Engineer: The target is a PilT protein domain protein from Hyphomicrobiales: MKLLLDTHIVLAFLRREFDSQFPAFHKFFSGETISGFVSVASLWEIAIKSRLGKLDPGMPLDQMPVMLQASDLKILPIDIAHVITAAEPEPETRDPFDRLLLAQCQAEGLLLVTVDRALVHHPLALKF

The starting minibinder is: MVKVDLKKRTVTLTLKDLNGNEREVTLPVKDPEKLKLIYEANLYLITKSEDGKSTIARVVYLDKDGIAIVIEIELTADGKYKITARRQEVKLQ

Backbone model:
């Protein structure tokens, strides 16, 4: 099962709070073979908001890649196809980070792990 | 969830069985260095292995120098297990 984590899920991993904050996903994953991905777009959003004082990833920003890679998560770069081809159907969100994540899911054959009400009903959002 | 009992030298994992029910499994960890790292760990993730035949708990400890130590606890359906450790450094590519 190939999954892309939305930025809130990534943040919970970085803060070591995934099992407590998202117990339903944590339980679901324990029964699955998971190929998990984190977008550079999510890391960029975290870096921006951390520098603005709007969130705390719980570690220095330069340690985010090692924490994710040690957790067997793959870091997904942004490709031209991700940015020029929008996800279908049209996402309800106007957030450019979230729209890019859905486009990456479409292009790379991933399902988005999310609890965001603007995203959870999208066909590319993981349902279980 | 991963729980450590330092007195009994055990680790307890909460996982799904083949019927989808939650189970707790308690495993002895004789190596005191691995037990200490599991106790001090920053992250716990449980998934199935790539062949679907085992459950893998990954326990990650990030030290002050930005080096991650990863403890993998692999449990097969028959109750056999192994515990391995590796170092992970940042690779920006």
């Amino acid at each position: 099962m190939k999954l892309l984590l939305d930025t809130h899920i990534v943040l919970a991993f970085l803060r070591r709070e995934f099992d407590s904050q998202f117990p339903a996903f944590h339980k679901f994953f324990s029964g699955e073979t998971i190929s998990g991905f984190v977008s550079v777009a999510s890391l960029w959003e975290i870096a921006i908001k951390s520098r603005l004082g709007k969130l705390d990833p719980g570690m220095p920003l330069d340690q985010m890649p090692v924490m994710l890679q040690a957790s067997d998560l793959k870091i997904l770069p942004i490709d031209i196809a991700h940015v020029i081809t929008a996800a279908e159907p049209e996402p309800e969100t106007r957030d450019p980070f979230d729209r890019l994540l859905l486009a990456q899911c479409q292009a790379e054959g991933l399902l988005l792990v999310t609890v965001d009400r603007a995203l959870v009903h999208h066909p590319l959002a993981l349902k279980f | 969830m991963v729980k450590v009992d330092l007195k009994k030298r055990t680790v307890t994992l909460t996982l799904k069985d083949l019927n989808g029910n939650e189970r707790e499994v308690t495993l002895p960890v004789k190596d005191p260095e691995k037990l200490k790292l599991i106790y001090e760990a920053n992250l716990y993730l449980i998934t199935k292995s790539e062949d679907g035949k085992s459950t893998i708990a990954r326990v990650v400890y990030l030290d002050k120098d930005g080096i991650a130590i990863v403890i993998e606890i692999e449990l097969t359906a028959d109750g056999k297990y192994k515990i391995t450790a590796r170092r992970q450094e940042v690779k920006l590519q």

Analyst: All structures and outcomes here are computed rather than measured, with each change in binding reflecting how a structure prediction model rates that variant's interface.

Engineer: How does the binder fare with p.Leu15Phe + p.Ser49Gln?

Analyst: It ranks worse than the starting design, which remains the template. Position 15 lies in strand 2 and position 49 in a loop. Neither binder is placed reliably on the target, so contacts cannot explain the difference.

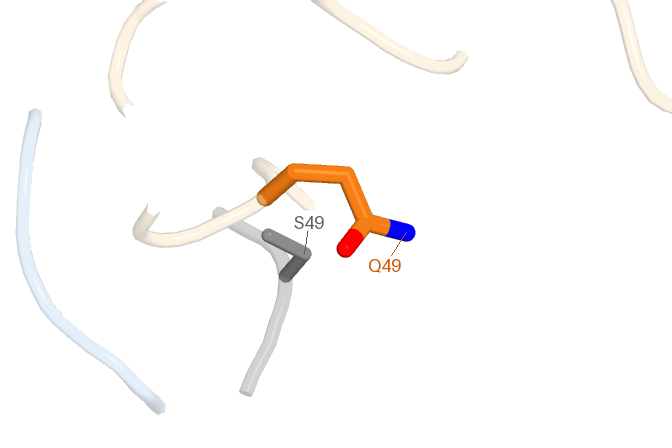
The site of p.Ser49Gln, with the old side chain gray and the new one orange; target residues, blue in close-ups, are too distant to appear here. Each close-up shows one of several predicted models, with close polar atoms joined by dashes; some don't hold up in repeat predictions, and the text doesn't count them.

Engineer: What about p.Ile46Asn + p.Leu62Glu?

Analyst: The pair is predicted to be deleterious. It makes hydrophobic positions in strands 4 and 5 polar, but with no dependable binding mode before or after, the cause stays open.

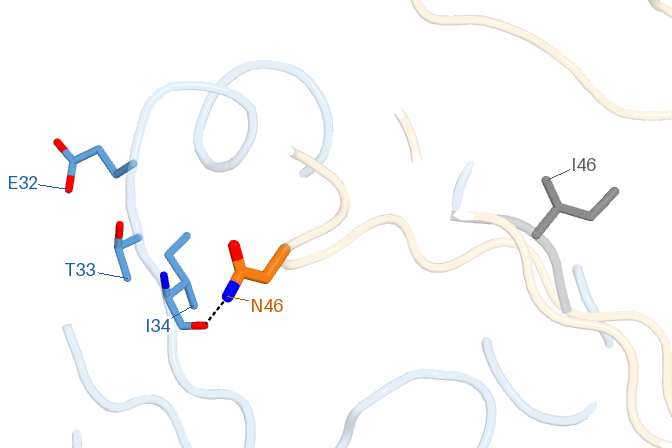
The p.Ile46Asn site with target Glu32, Thr33 and Ile34, the old binder overlaid on the new pose.

Engineer: And p.Leu43Gly?

Analyst: This design scores below the template. Glycine removes a side chain from strand 4 and generally loosens a backbone, though the docking is too uncertain to show what matters here.

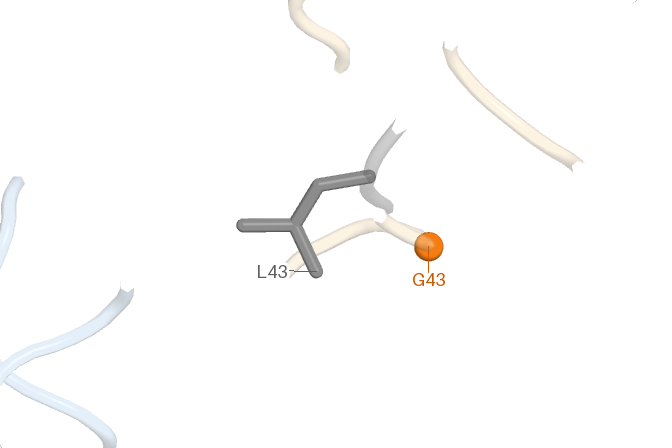
The p.Leu43Gly site, with the old binder overlaid on the new pose.

Engineer: What does p.Ile46Tyr do?

Analyst: It is computed to be unfavorable. An aromatic ring replaces a branched side chain in strand 4, and the binder's placement remains unresolved.

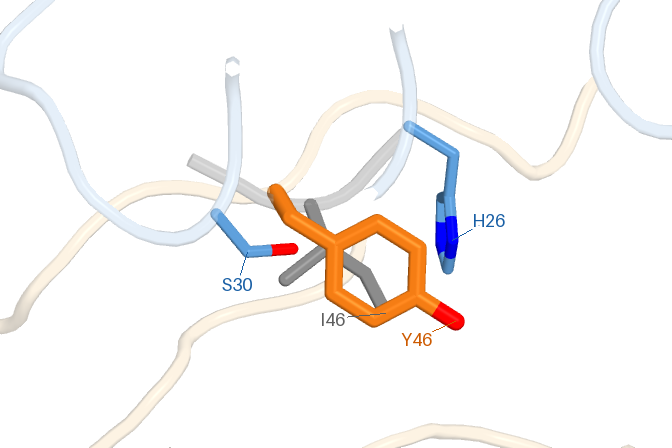
The p.Ile46Tyr site with target His26 and Ser30.

Engineer: How about p.Lys48Glu?

Analyst: The modelled interaction gets weaker. This strand 4 position turns from positive to negative, with no trustworthy contacts to interpret in either form.

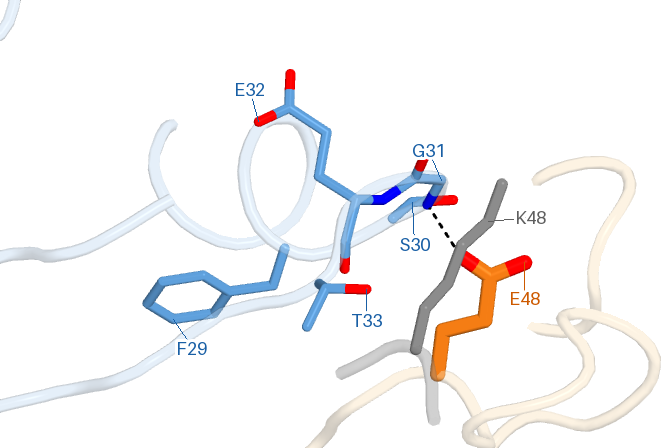
The p.Lys48Glu site with target residues Phe29 through Thr33.

Engineer: And p.Arg58His?

Analyst: It ranks worse. Strand 5 trades a long cationic side chain for a shorter, mostly neutral ring, and the complex is again too uncertain to supply a reason.

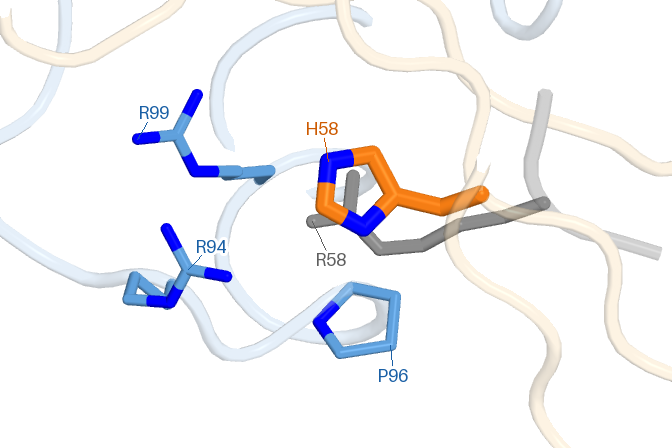
The p.Arg58His site with target Arg94, Pro96 and Arg99, the old binder overlaid on the new pose.

Engineer: What happens with p.Lys48Arg?

Analyst: It is predicted to be beneficial and becomes the template. The binder now adopts a well-defined position. Its Arg48 lies against target Gly31 and Glu32, hydrogen bonds to the Gly31 backbone, and pairs its own backbone with that of Glu32. Lysine is also positive, so arginine's reach and broader hydrogen-bonding group probably matter beyond charge alone.

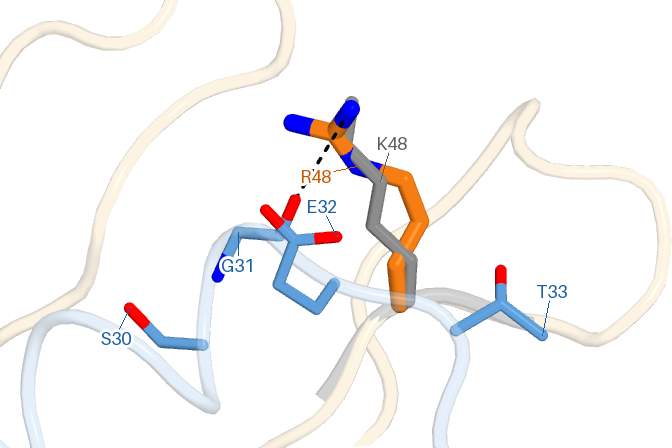
The p.Lys48Arg site with target Ser30, Gly31, Glu32 and Thr33.

Engineer: On that template, what about p.Leu15Glu + p.Glu50Phe?

Analyst: The design scores below it. Binder Leu15 only grazes target Ser30, as the binder's loop residue Glu50 does target Thr33, yet the variant no longer docks reliably. Such marginal contacts explain little. A charge at position 15 might disturb the fold, but neither mutation is isolated.

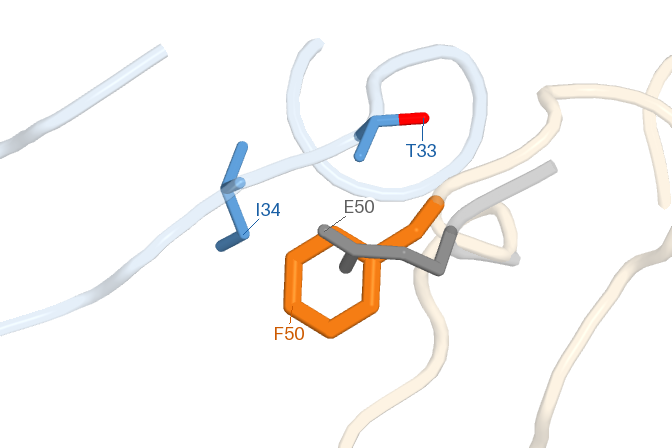
The p.Glu50Phe site with target Thr33 and Ile34.

Engineer: How does p.Arg58Glu compare?

Analyst: It ranks far worse. In the template, binder Arg58 rests against target Asp72 and forms a salt bridge with it. Glutamate would turn that attraction into repulsion, which may be why the variant has no settled placement.

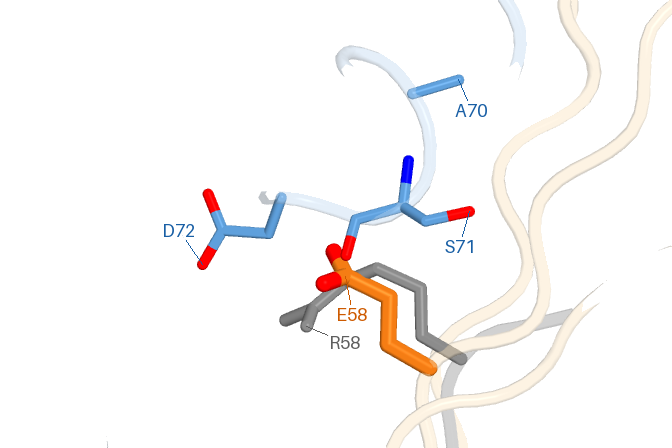
The p.Arg58Glu variant overlaid on the earlier pose, with target Ala70, Ser71 and Asp72.

Engineer: And p.Thr14Val + p.Arg86Met?

Analyst: The modelled interaction gets much weaker, and the docking becomes uncertain. Beforehand, binder Thr14 in strand 2 just brushes target His26, and binder Arg86 in strand 7 just reaches target Ala70. Both become nonpolar, but these faint contacts do not account for so large a drop.

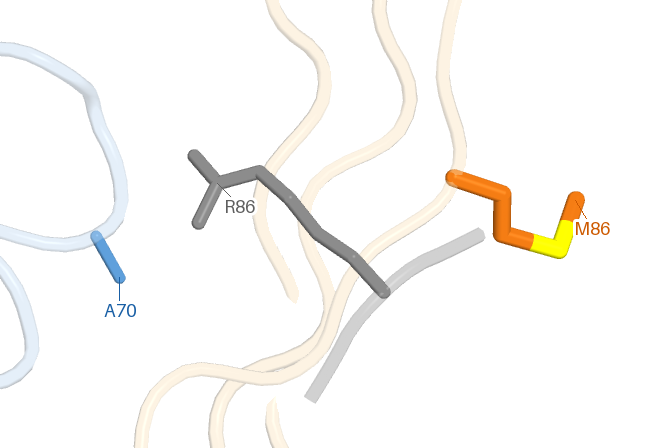
The p.Arg86Met site overlaid on the earlier pose, with target Ala70.

Engineer: What about p.Glu50Lys?

Analyst: It is predicted to be neutral, so the template keeps Glu50. Either side chain only skims target Thr33, suggesting that the sign of the charge matters little in this loop position.

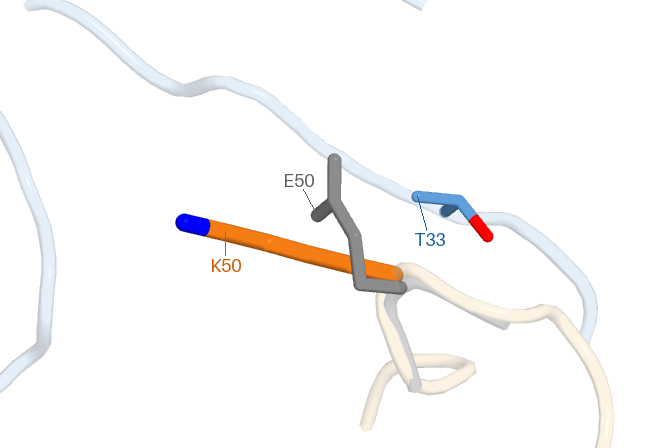
The p.Glu50Lys site with target Thr33.

Engineer: What comes of p.Arg48Ser + p.Leu62Arg?

Analyst: The pair is computed to be strongly unfavorable, and no reliable binding mode remains. Serine is probably too short to reproduce binder Arg48's side-chain contacts around target Gly31 and Glu32. Meanwhile, a charge replaces binder Leu62, which sits against target Gln63 and Met67. Either mutation, or both, could be responsible.

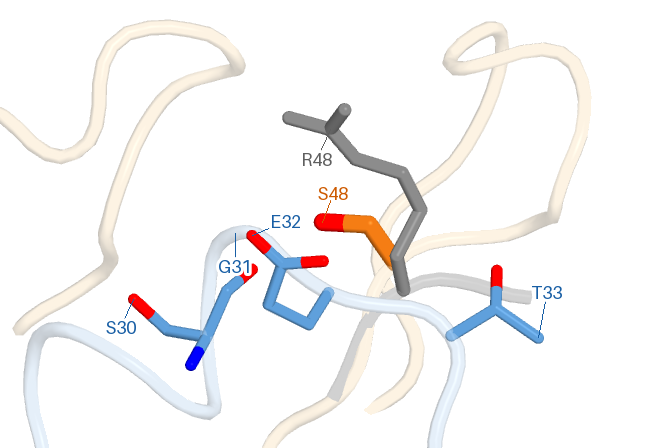
The p.Arg48Ser site overlaid on the earlier pose, with target residues Ser30 through Thr33.

Engineer: And p.Lys16Val?

Analyst: It scores far above the template and replaces it. This strand 2 position keeps its backbone hydrogen bond to target Ser30 and its contact with Gly31, while valine also nestles against target Lys27. Valine suits a strand and can meet the hydrocarbon part of a lysine. Removing a positive charge near target Lys27 may help too.

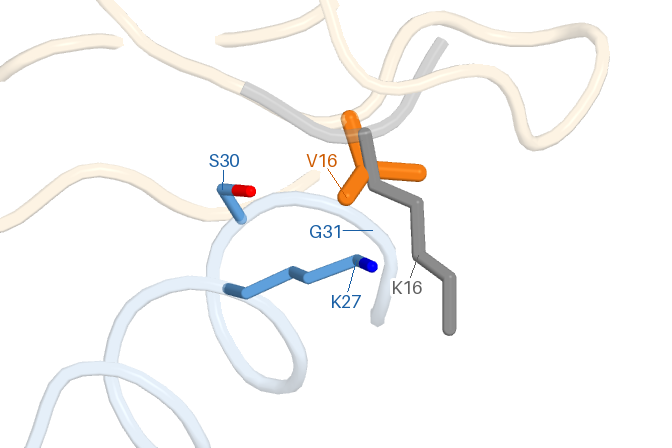
The p.Lys16Val site with target Lys27, Ser30 and Gly31.

Engineer: How does p.Val60Leu + p.Val90Tyr do?

Analyst: It ranks worse. In strand 5, binder Leu60 meets target Met67 and Ala70, as valine does. In a loop, binder Tyr90 extends the contact with target Val66 to Pro65 and Gln69. Elsewhere, binder Arg58 picks up target Ser71, but binder Leu45 and Gln88 lose target Leu73 and Gln69, respectively. The extra bulk may shift neighboring contacts without improving the fit.

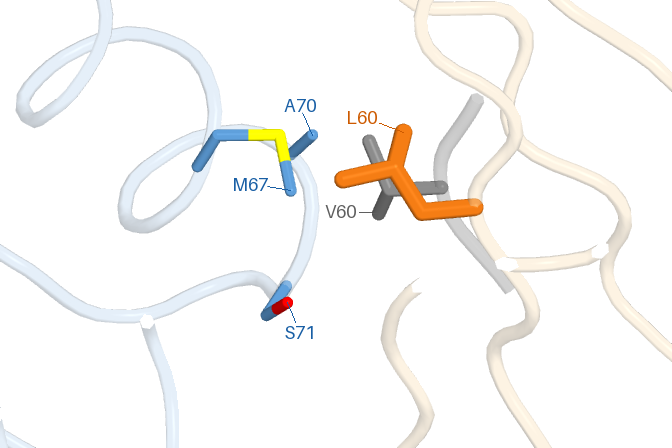
The p.Val60Leu site with target Met67, Ala70 and Ser71.

Engineer: What about p.Leu43Gly + p.Val90Ala?

Analyst: The modelled interaction gets stronger, and both mutations enter the template. Binder Leu43 lies against target Phe13, Leu14 and Met67, whereas Gly43 only grazes Arg16 and Met67. Binder Ala90 retains target Val66, and binder Leu45 loses target Phe13. These reduced contacts do not explain the gain. Since p.Leu43Gly alone is unfavorable in the starting design, either its effect depends on the background or the alanine outweighs it.

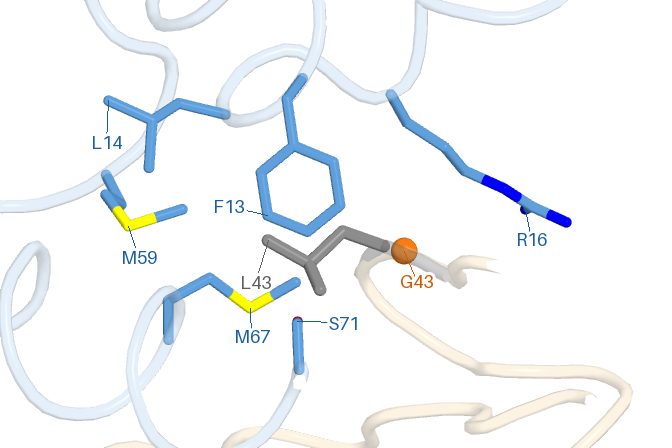
The p.Leu43Gly site with target residues including Phe13, Leu14, Arg16 and Met67.

Engineer: And p.Tyr44Pro + p.Ile46Ser?

Analyst: This design scores far below the template and cannot be placed with confidence. In the template, binder Tyr44 contacts and hydrogen bonds to target Asp19. Binder Ile46 rests on target His26 and Ser30 and shares a backbone hydrogen bond with the latter. Proline could distort strand 4, while serine offers less packing surface, but their effects cannot be separated.

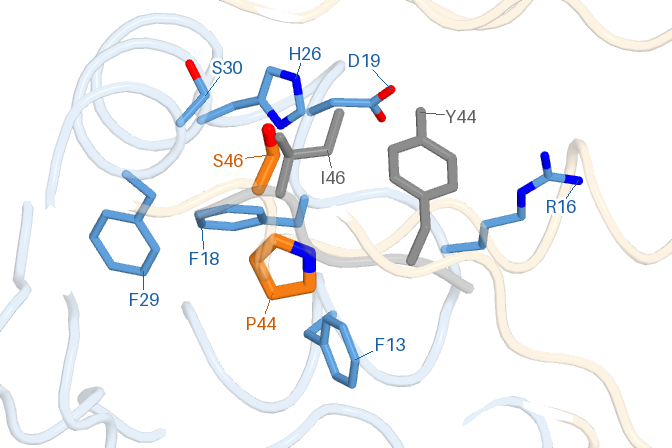
The p.Tyr44Pro + p.Ile46Ser variant overlaid on the earlier pose, with target residues including Asp19, His26 and Ser30.

Engineer: What does p.Pro28Glu + p.Val59Phe do?

Analyst: It is computed to be favorable and becomes the template. Position 28 in strand 3 has no persistent target contact in either form, and position 59 in strand 5 gains only a glancing one with target Arg16. However, the backbones of binder Ile38 and Tyr39 now hydrogen bond to that arginine. Binder Met1 trades a backbone hydrogen bond to target His26 for contact with Asp19, and binder Leu62 loses target Gln63. The benefit may come indirectly, through an adjustment of the binder's helix, and neither mutation can take sole credit.

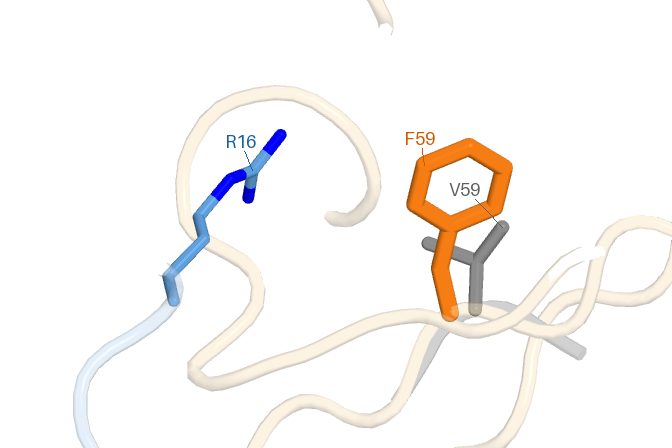
The p.Val59Phe site with target Arg16.

Engineer: How about p.Val60Leu by itself?

Analyst: It is predicted to be deleterious. Leucine keeps valine's contacts with target Met67, Ala70 and Ser71 and adds Phe13. Binder Leu62 regains target Gln63, and binder Arg86 hydrogen bonds to the backbone of target Ala70. Yet binder Ile38, Tyr39 and Asn42 all lose their backbone hydrogen bonds to target Arg16. The larger side chain seems to gain local packing at the expense of that network.

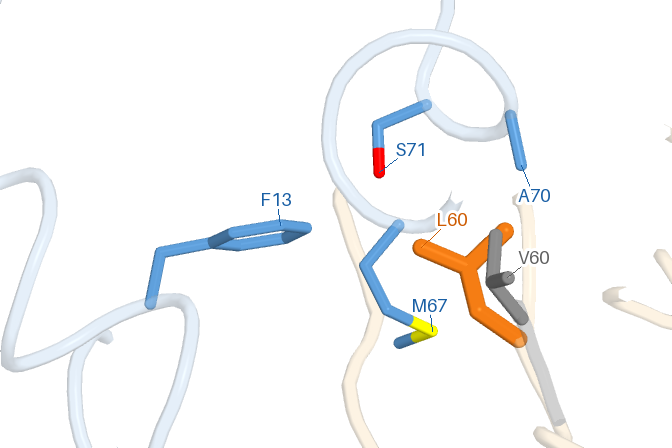
The p.Val60Leu site with target Phe13, Met67, Ala70 and Ser71.

Engineer: And p.Gly52Lys?

Analyst: It ranks about level with the template and is not kept. This loop position has only slight contact with target Thr33 either way. Binder Arg48 loses its hydrogen bond to the target Gly31 backbone, so that bond appears dispensable in this background.

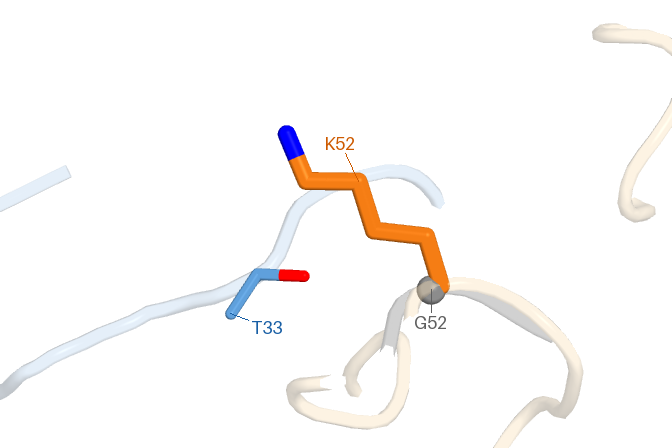
The p.Gly52Lys site with target Thr33.

Engineer: Which design ranks best overall?

Analyst: The one carrying p.Lys16Val + p.Pro28Glu + p.Leu43Gly + p.Lys48Arg + p.Val59Phe + p.Val90Ala. It ranks far better than the start and has a confidently predicted interface. Its sequence is: MVKVDLKKRTVTLTLVDLNGNEREVTLEVKDPEKLKLIYEANGYLITRSEDGKSTIARFVYLDKDGIAIVIEIELTADGKYKITARRQEAKLQ

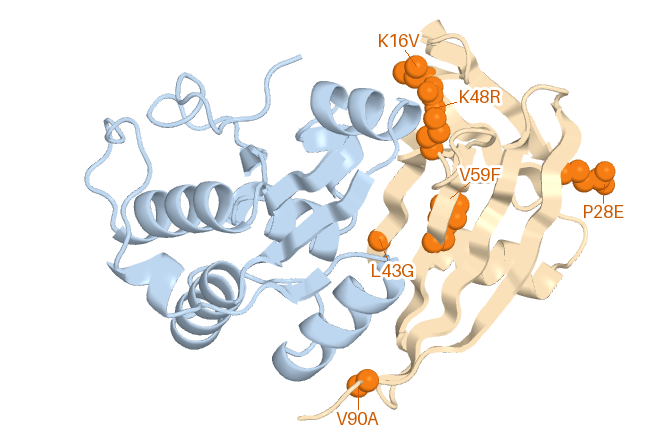
The whole final complex, with the target pale blue, the binder pale orange and the side chains that differ from the start as orange spheres.

Engineer: What does this target want from a binder?

Analyst: The predictions favor a strand that pairs with the backbone of target Ser30 and Glu32, here through binder Ile46 and Arg48, with arginine preferred over lysine at 48. Along that strand, binder Tyr44 hydrogen bonds to target Asp19 and His26, and binder Leu45 meets the hydrophobic target residues Phe13, Phe18 and Leu73. Beside target Lys27, they favor a compact nonpolar residue at binder position 16, while binder Glu22 supplies a salt bridge.

They also favor binder backbone groups around positions 38 to 42 holding target Arg16, and modest hydrophobic side chains, binder Val60, Leu62 and Ala90, against the target helix bearing Val66, Met67 and Ala70. Binder loop positions 50 and 52 tolerate lysine. The predictions argue against enlarging position 60 to leucine, placing an acid at 58 near target Asp72, or combining mutations likely to disrupt strand 4. Added contacts are no guarantee of a stronger modelled interaction when they displace others.